The target is metazoan riboflavin kinase.

Target sequence: MKSLPYFCRGEVVRGFGRGSKELGIPTANFSEEVVDSFPSDISTGIYYGWASVGNGDVHKMVASIGWNPYYKNVKKSVETHIIHTFAGDFYGEILSIIIVGYIRPEKNFSSLDALIAAIQDDIEEAKKKLDLPEHQKLKEDNFFHTTTVTNIVNGH

Starting binder sequence: PFTERDLRAPRDFLMERLRSGREIPIHLVYGVLDYMYSKAEGNPRLERKAYEITEEFKEAMRRR

Backbone model:
């Protein structure tokens, strides 16, 4: 895809990701406006990349990009699962991601166990891909060091 | 205002998809569950109801 790697930053919105958390796979979601800005050549599917919250460390992540068919005017949604255990929620924090590569198309599932197994496979694939030297350099990209959660935000 | 009664539509939507026996898109599940929790945010009674519907869905998926 011509737009990868894709650099994206936005606030983690409240109320989203609770459903996926209850399924055992917590996700962080951008606002609809941020997702609407994604390049059109980034298709639906499962992606791997890097993520940070606020000024925190950079972690591996899996992103699921899909259409939410519950609503008549369907919009893309981006469900970002950061491969890291956080102490608490980070709603209102700034999520910074780099979408590095594509794993697979979306799948439909007949059981909860099949869904969880597929996501675990995606996590392992993401870990493997992100350990490649060409992808490790993006972990160190200045994008993650220039977040907007500086003292300047609080000093205005 | 959004009430417990308004949670019927998303609940019935999920359960009808399960009754049909068809495979379910993950973003449909995310969308419906996230909709319920988004509307329930800050209201403990609505959050409890959304949790109950989620558990009902998980149990129904387990039985397929």
């Amino acid at each position: 895809m011509k737009s990868l790697p894709y650099f994206c930053r936005g606030e983690v919105v409240r109320g989203f990701g609770r459903g996926s958390k209850e399924l055992g796979i917590p996700t962080a979601n951008f606002s609809e406006e941020v997702v609407d800005s994604f390049p059109s050549d980034i298709s639906t599917g499962i992606y791997y990349g890097w993520a940070s919250v606020g000024n925190g460390d950079v972690h591996k992540m899996v992103a699921s990009i899909g259409w939410n068919p519950y609503y008549k005017n369907v919009k893309k949604s981006v469900e970002t699962h950061i491969i890291h255990t956080f102490a608490g929620d980070f709603y209102g924090e700034i999520l910074s991601i780099i979408i590095v590569g594509y794993i697979r198309p979306e799948k439909n599932f007949s059981s909860l166990d099949a869904l969880i197994a597929a996501i675990q496979d995606d996590i392992e694939e993401a870990k493997k891909k992100l350990d490649l030297p060409e992808h490790q350099k993006l972990k160190e990209d200045n994008f993650f060091h220039t977040t907007t959660v500086t003292n300047i935000v609080n000093g205005h | 205002p959004f009430t417990e009664r308004d949670l019927r539509a998303p609940r019935d939507f999920l359960m009808e998809r399960l009754r049909s026996g068809r495979e379910i898109p993950i973003h449909l599940v995310y969308g419906v569950l996230d909709y319920m929790y988004s509307k329930a945010e800050g209201n403990p009674r609505l959050e409890r109801k959304a949790y109950e519907i989620t558990e009902e869905f998980k149990e129904a998926m387990r039985r397929r």

The structures and binding effects described here are a prediction model's estimates, presumably sensible but not measured.

The first step makes three edits to the binder: F to V at position 13, D to Q at 34 and E to I at 41. Predicted affinity is lower, so the starting design remains the parent. In the parent, D34 in the second helix hydrogen-bonds to the backbone of target G17 and G19, while binder F13 meets target Y70 and binder E41 meets target R14. A carboxylate suits the backbone amides of a glycine-rich loop, so removing it may be costly, but the variant cannot be placed reliably and no single edit can be blamed.

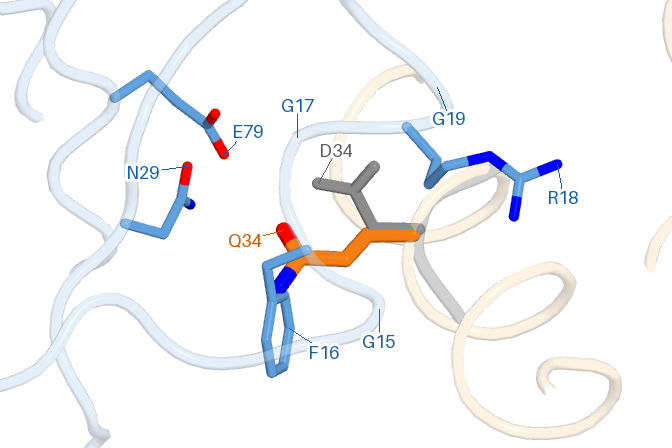
D to Q at position 34, overlaid on the parent's pose near target G15 to G19, with the old side chain gray, the new one orange and target residues blue. Here and below, any dashes link polar atoms that lie close in one sampled model; the discussion ignores those that don't recur across predictions.

The next step changes P to S at position 25, H to R at 27 and L to P at 28. Predicted affinity is about the same, and the parent stays. Like the histidine, R27 hydrogen-bonds to target S64 and S77, and it adds salt bridges to target E79 and E106, but loses packing against target S64 and I65. Binder S25 only grazes target N108, where proline rested, and P28 keeps the contact with target P69. These gains and losses may cancel.

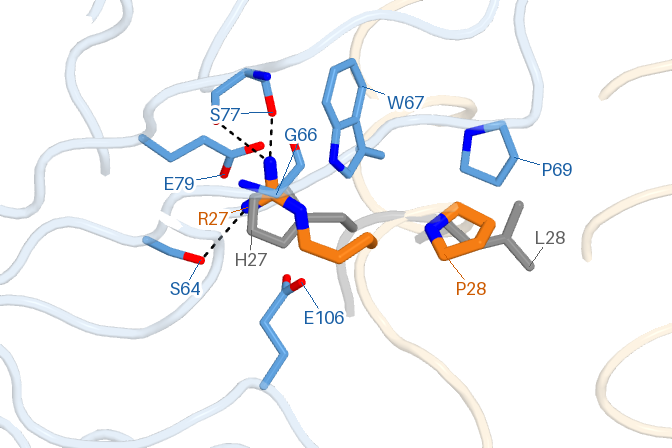
H to R at position 27 and L to P at 28, with target S64, P69, S77, E79 and E106.

Y to F at position 37, alone, has a neutral predicted effect and is not kept. The ring still lies against target R18 and trades target E22 for G19, suggesting that the hydroxyl contributes little here.

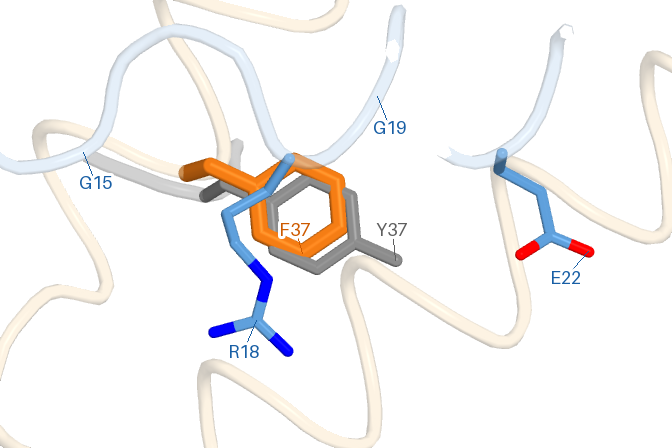
Y to F at position 37, beside target R18, G19 and E22.

I to V at position 26 brings a predicted gain, and this variant becomes the parent. At the start of the second helix, isoleucine rests against target L115; valine reaches both L115 and F109. Binder D34 also gains a hydrogen bond to the backbone of target R18. The smaller branched side chain may let the helix settle better against this hydrophobic patch.

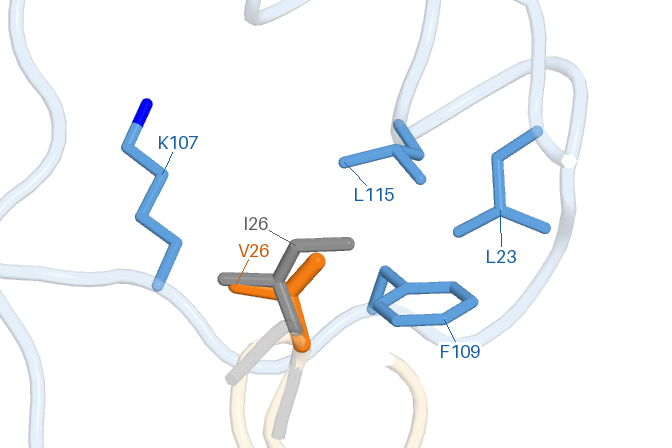
I to V at position 26, with target F109 and L115.

The following step combines V to I at position 26, H to R at 27 and Y to F at 37. The predicted effect is negative, and the edits are dropped. No dependable bound arrangement emerges, so new contacts cannot be read. Reversing the valine edit plausibly contributes, though replacing H27, which fits against target S64, I65 and G66, may also matter.

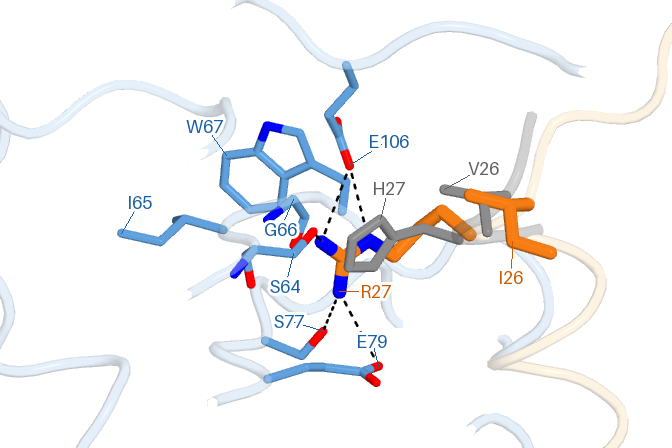
H to R at position 27 and V to I at 26, near target S64 to W67, S77 and E79.

With I to F at position 24, G to D at 31 and M to F at 61, predicted affinity is much higher, and all three pass into the parent. Loop residue 24 keeps its backbone hydrogen bond to target F109. Where glycine offered almost no contact, D31 hydrogen-bonds to target N68 and S77, despite the nearby negative charge of target E79. In the third helix, methionine met target F109 and S111, whereas F61 covers target S110, S111, L112 and L115. Binder V26 also reaches target I119. Both polar anchoring and broader hydrophobic burial could help, but their shares cannot be separated.

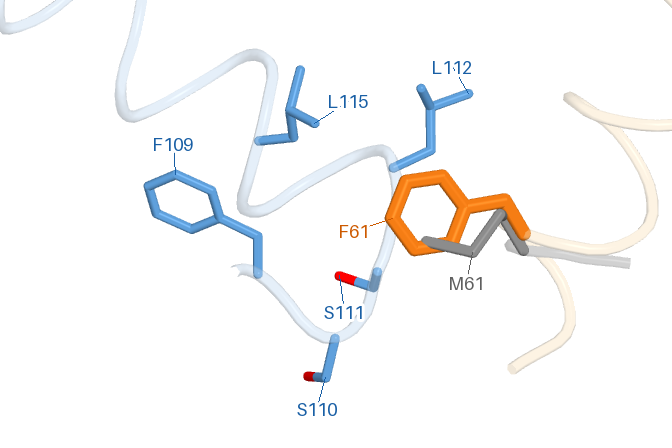
M to F at position 61, among target F109 to L112 and L115.

Next come F to L at position 24, Y to F at 37 and Y to K at 51. A large predicted loss leaves the parent in place. Positions 37 and 51 keep their target neighbours, but L24 exchanges the backbone bond to target F109 for one to N108, and binder E23 loses contact with target F109 and S110. A shift in this binder loop is a possible cause.

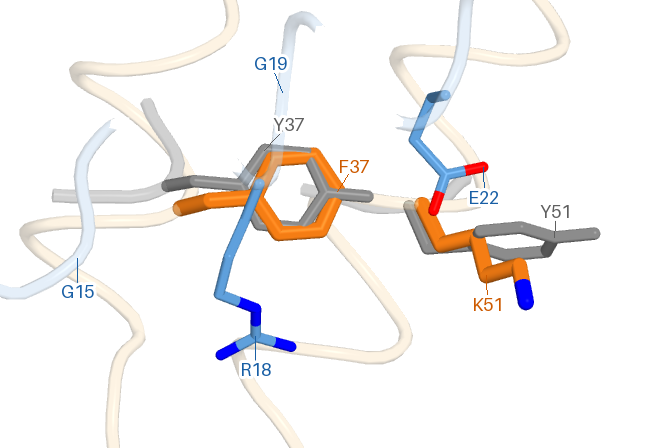
Y to F at position 37 and Y to K at 51, with target R18, G19 and E22.

Changing A to Y at position 9, P to W at 25 and E to Y at 47 has a strongly negative predicted effect, and none is retained. Position 9 stays marginal to the interface. The bulky W25 reaches target P69 and E106, while binder V26 loses target F109 and binder F61 loses target L115. Y47 still touches target R18 but cannot form glutamate's salt bridge. The added bulk may disturb the hydrophobic fit just as a charge pair disappears.

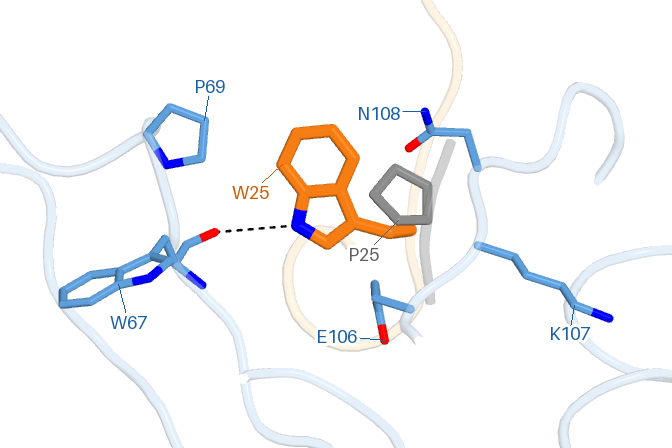
P to W at position 25, near target P69, E106 and N108.

R to T at position 64, the binder's C terminus, lowers predicted affinity and is discarded. Arginine only brushes target S110, whereas threonine hydrogen-bonds to its backbone, so the contacts do not explain the loss.

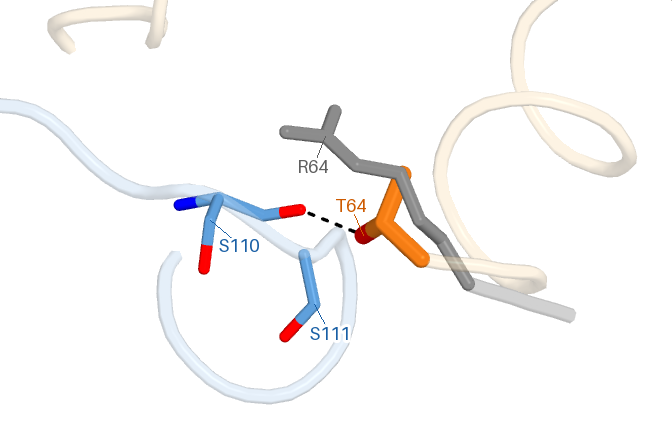
R to T at position 64, beside target S110 and S111.

The step that changes H to Y at position 27, R to W at 62 and R to V at 64 gives a large predicted loss, and the parent stands. The variant has no trustworthy placement on the target. In the parent, both arginines are peripheral, but H27 hydrogen-bonds to target S64, S77 and the G66 backbone. Tyrosine may be too long for this polar niche, although the edit is not tested alone.

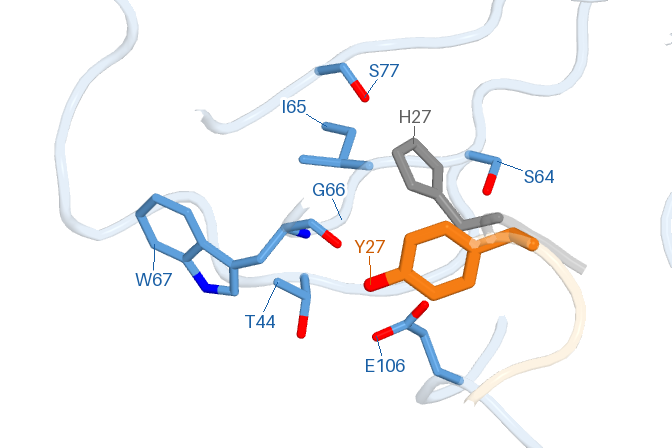
H to Y at position 27, overlaid on the parent's pose among target S64, I65, G66 and S77.

Y to F at position 37, now alone on the current parent, leaves predicted affinity essentially unchanged and is not adopted. Either ring contacts target R18, G19 and E22. This suggests that the earlier loss involving positions 24, 37 and 51 did not arise from position 37 by itself.

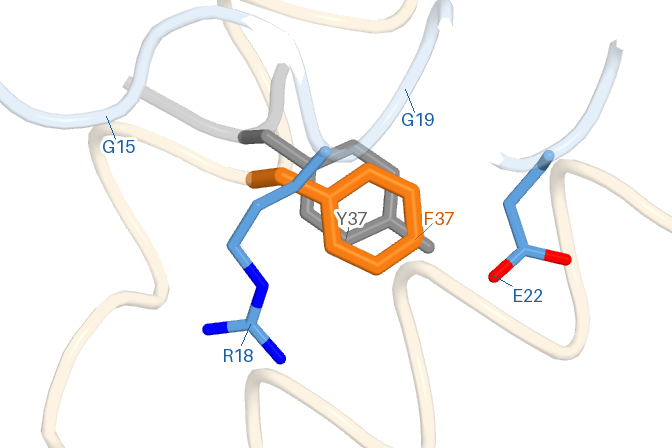
Y to F at position 37, with target G15, R18, G19 and E22.

D to N at position 12, P to S at 25 and Y to K at 51 together give a large predicted gain and define the new parent. Position 12 has no steady target contact in either form. S25 makes a backbone hydrogen bond with target N108, which proline only skimmed, and K51 adds a salt bridge to the existing contact with target E22. Binder H27 gains a hydrogen bond to target N68, and D31 one to the backbone of target Y70, though some packing along the second helix is lost. A freer loop and a complementary charge are plausible benefits. Yet S25 and K51 each appeared earlier in steps without a gain, so their value may depend on the surrounding sequence.

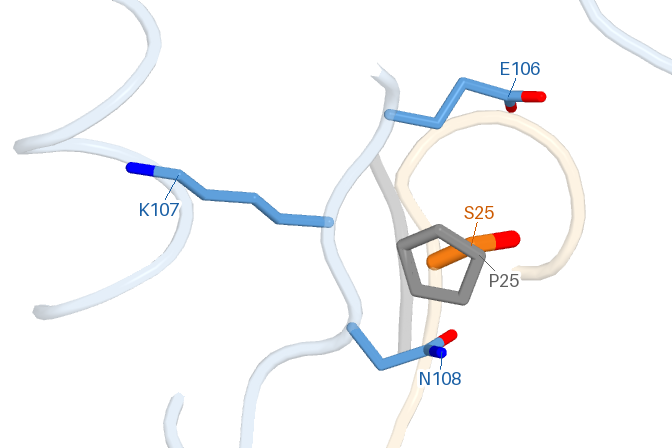
P to S at position 25, alongside target E106, K107 and N108.

For L to S at position 28, Y to T at 30 and D to H at 34, the predicted effect is negative, and the parent is unchanged. S28 nearly loses target P69. T30 hydrogen-bonds to target E79 but gives up the ring's contacts with target G19 and L23. H34 still bonds to the target's glycine-rich loop, at F16, G17 and R18, but lacks the negative charge. The new polar contacts apparently do not repay the lost packing or charge.

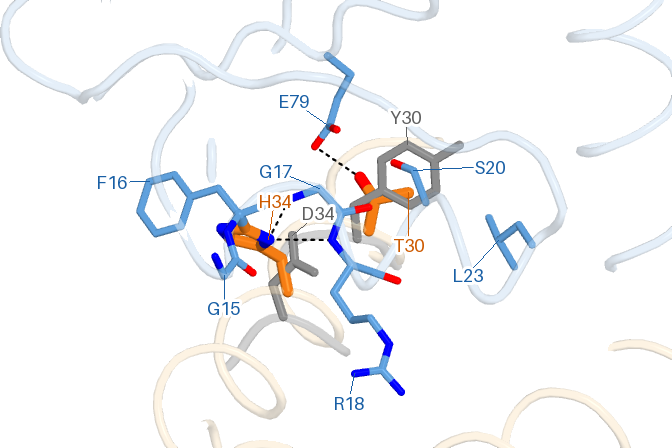
D to H at position 34 and Y to T at 30, with target F16, G17, R18, S20, L23 and E79.

After E to I at position 23, D to I at 31 and F to I at 61, predicted affinity is much lower, and the variant is set aside. Its position on the target is uncertain. In the parent, E23 lies along target N108 to S110, D31 bonds to the backbone of target Y70, and F61 spans target F109 to L112. Isoleucine offers neither side-chain hydrogen bonds nor a broad aromatic face, and either lack could matter.

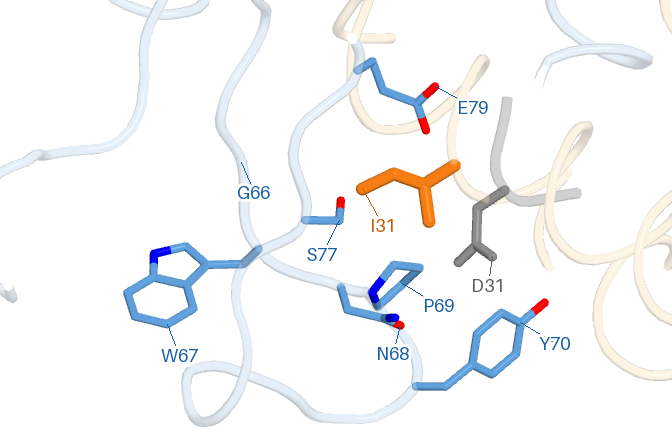
D to I at position 31, near target N68, Y70, S77 and E79.

Another step changes D to A at position 31, F to L at 61 and R to Q at 64. The predicted loss is large, so the parent is retained. A31 hardly reaches target N68 and Y70 and loses the hydrogen bond. L61 keeps target S111 and L112 but not F109 and S110, and Q64 loses the bond that arginine now makes to the backbone of target S110. Contacts thin out in two separate regions, which probably accounts for the result.

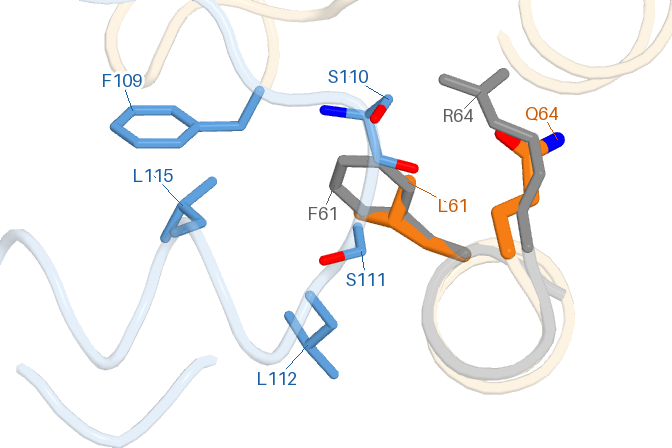
F to L at position 61 and R to Q at 64, with target F109 to L112.

E to R at position 23, F to S at 24 and R to F at 64 have a strongly negative predicted effect and are not carried forward. R23 keeps the same target neighbours, and S24 keeps the backbone bond to target F109, while F64 touches target S110 without a hydrogen bond. Farther away, binder H27 and D31 lose their bonds to target N68 and Y70. The local contacts explain little of so large a loss; altered support for the binder loop is one possibility.

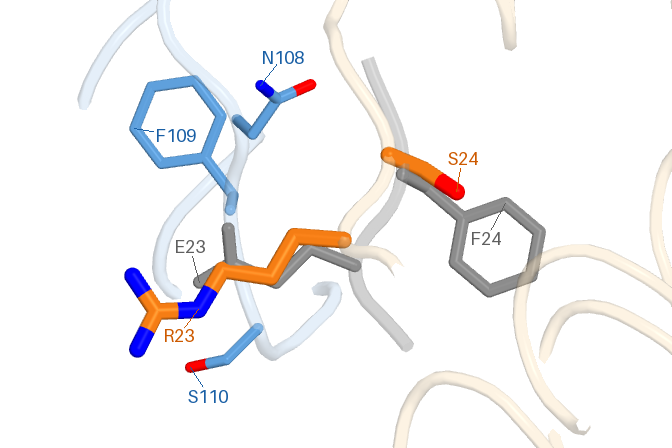
E to R at position 23 and F to S at 24, beside target N108, F109 and S110.

The best design overall is the standing parent, which carries N12, F24, S25, V26, D31, K51 and F61. Its predicted affinity is much higher than that of the start, and its interface is modelled with confidence.

Final binder sequence: PFTERDLRAPRNFLMERLRSGREFSVHLVYDVLDYMYSKAEGNPRLERKAKEITEEFKEAFRRR

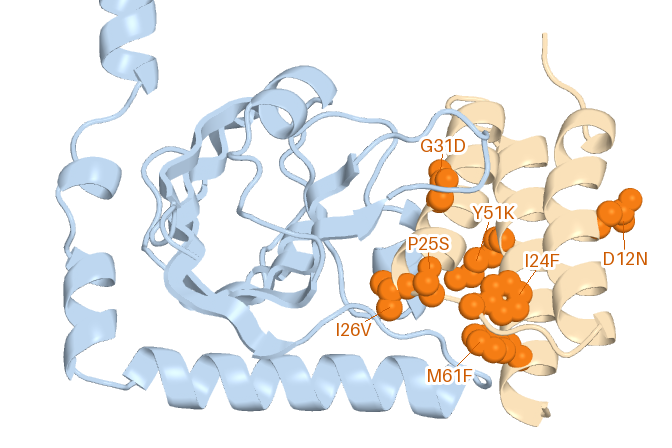
The whole final complex, with the target pale blue, the binder pale orange and side chains that differ from the start as orange spheres.

The predictions favor a binder whose second helix combines polar anchors with fitted hydrophobic groups. The anchors are H27 against target S64, G66, N68 and S77, D31 against target N68 and Y70, and D34 at the backbone of target G17 to G19. Around them, a compact valine at 26 meets target L115 and I119, leucine at 28 meets target P69, and tyrosine at 30 reaches target L23. Position 37 accepted either tyrosine or phenylalanine when edited alone.

Outside that helix, the favored design holds the backbone of binder F24 and S25 against target F109 and N108, lays an aromatic ring at 61 across target F109 to L112, and pairs binder E47 with target R18 and binder K51 with target E22. The predictions prefer valine to isoleucine at 26 and arginine to threonine at 64. They also disfavor combinations that put large aromatics at 25 or 27, shrink the side chains at 24, 30 or 61, or remove the carboxylates at 31, 34 or 47, though these cautions rest on edits made together.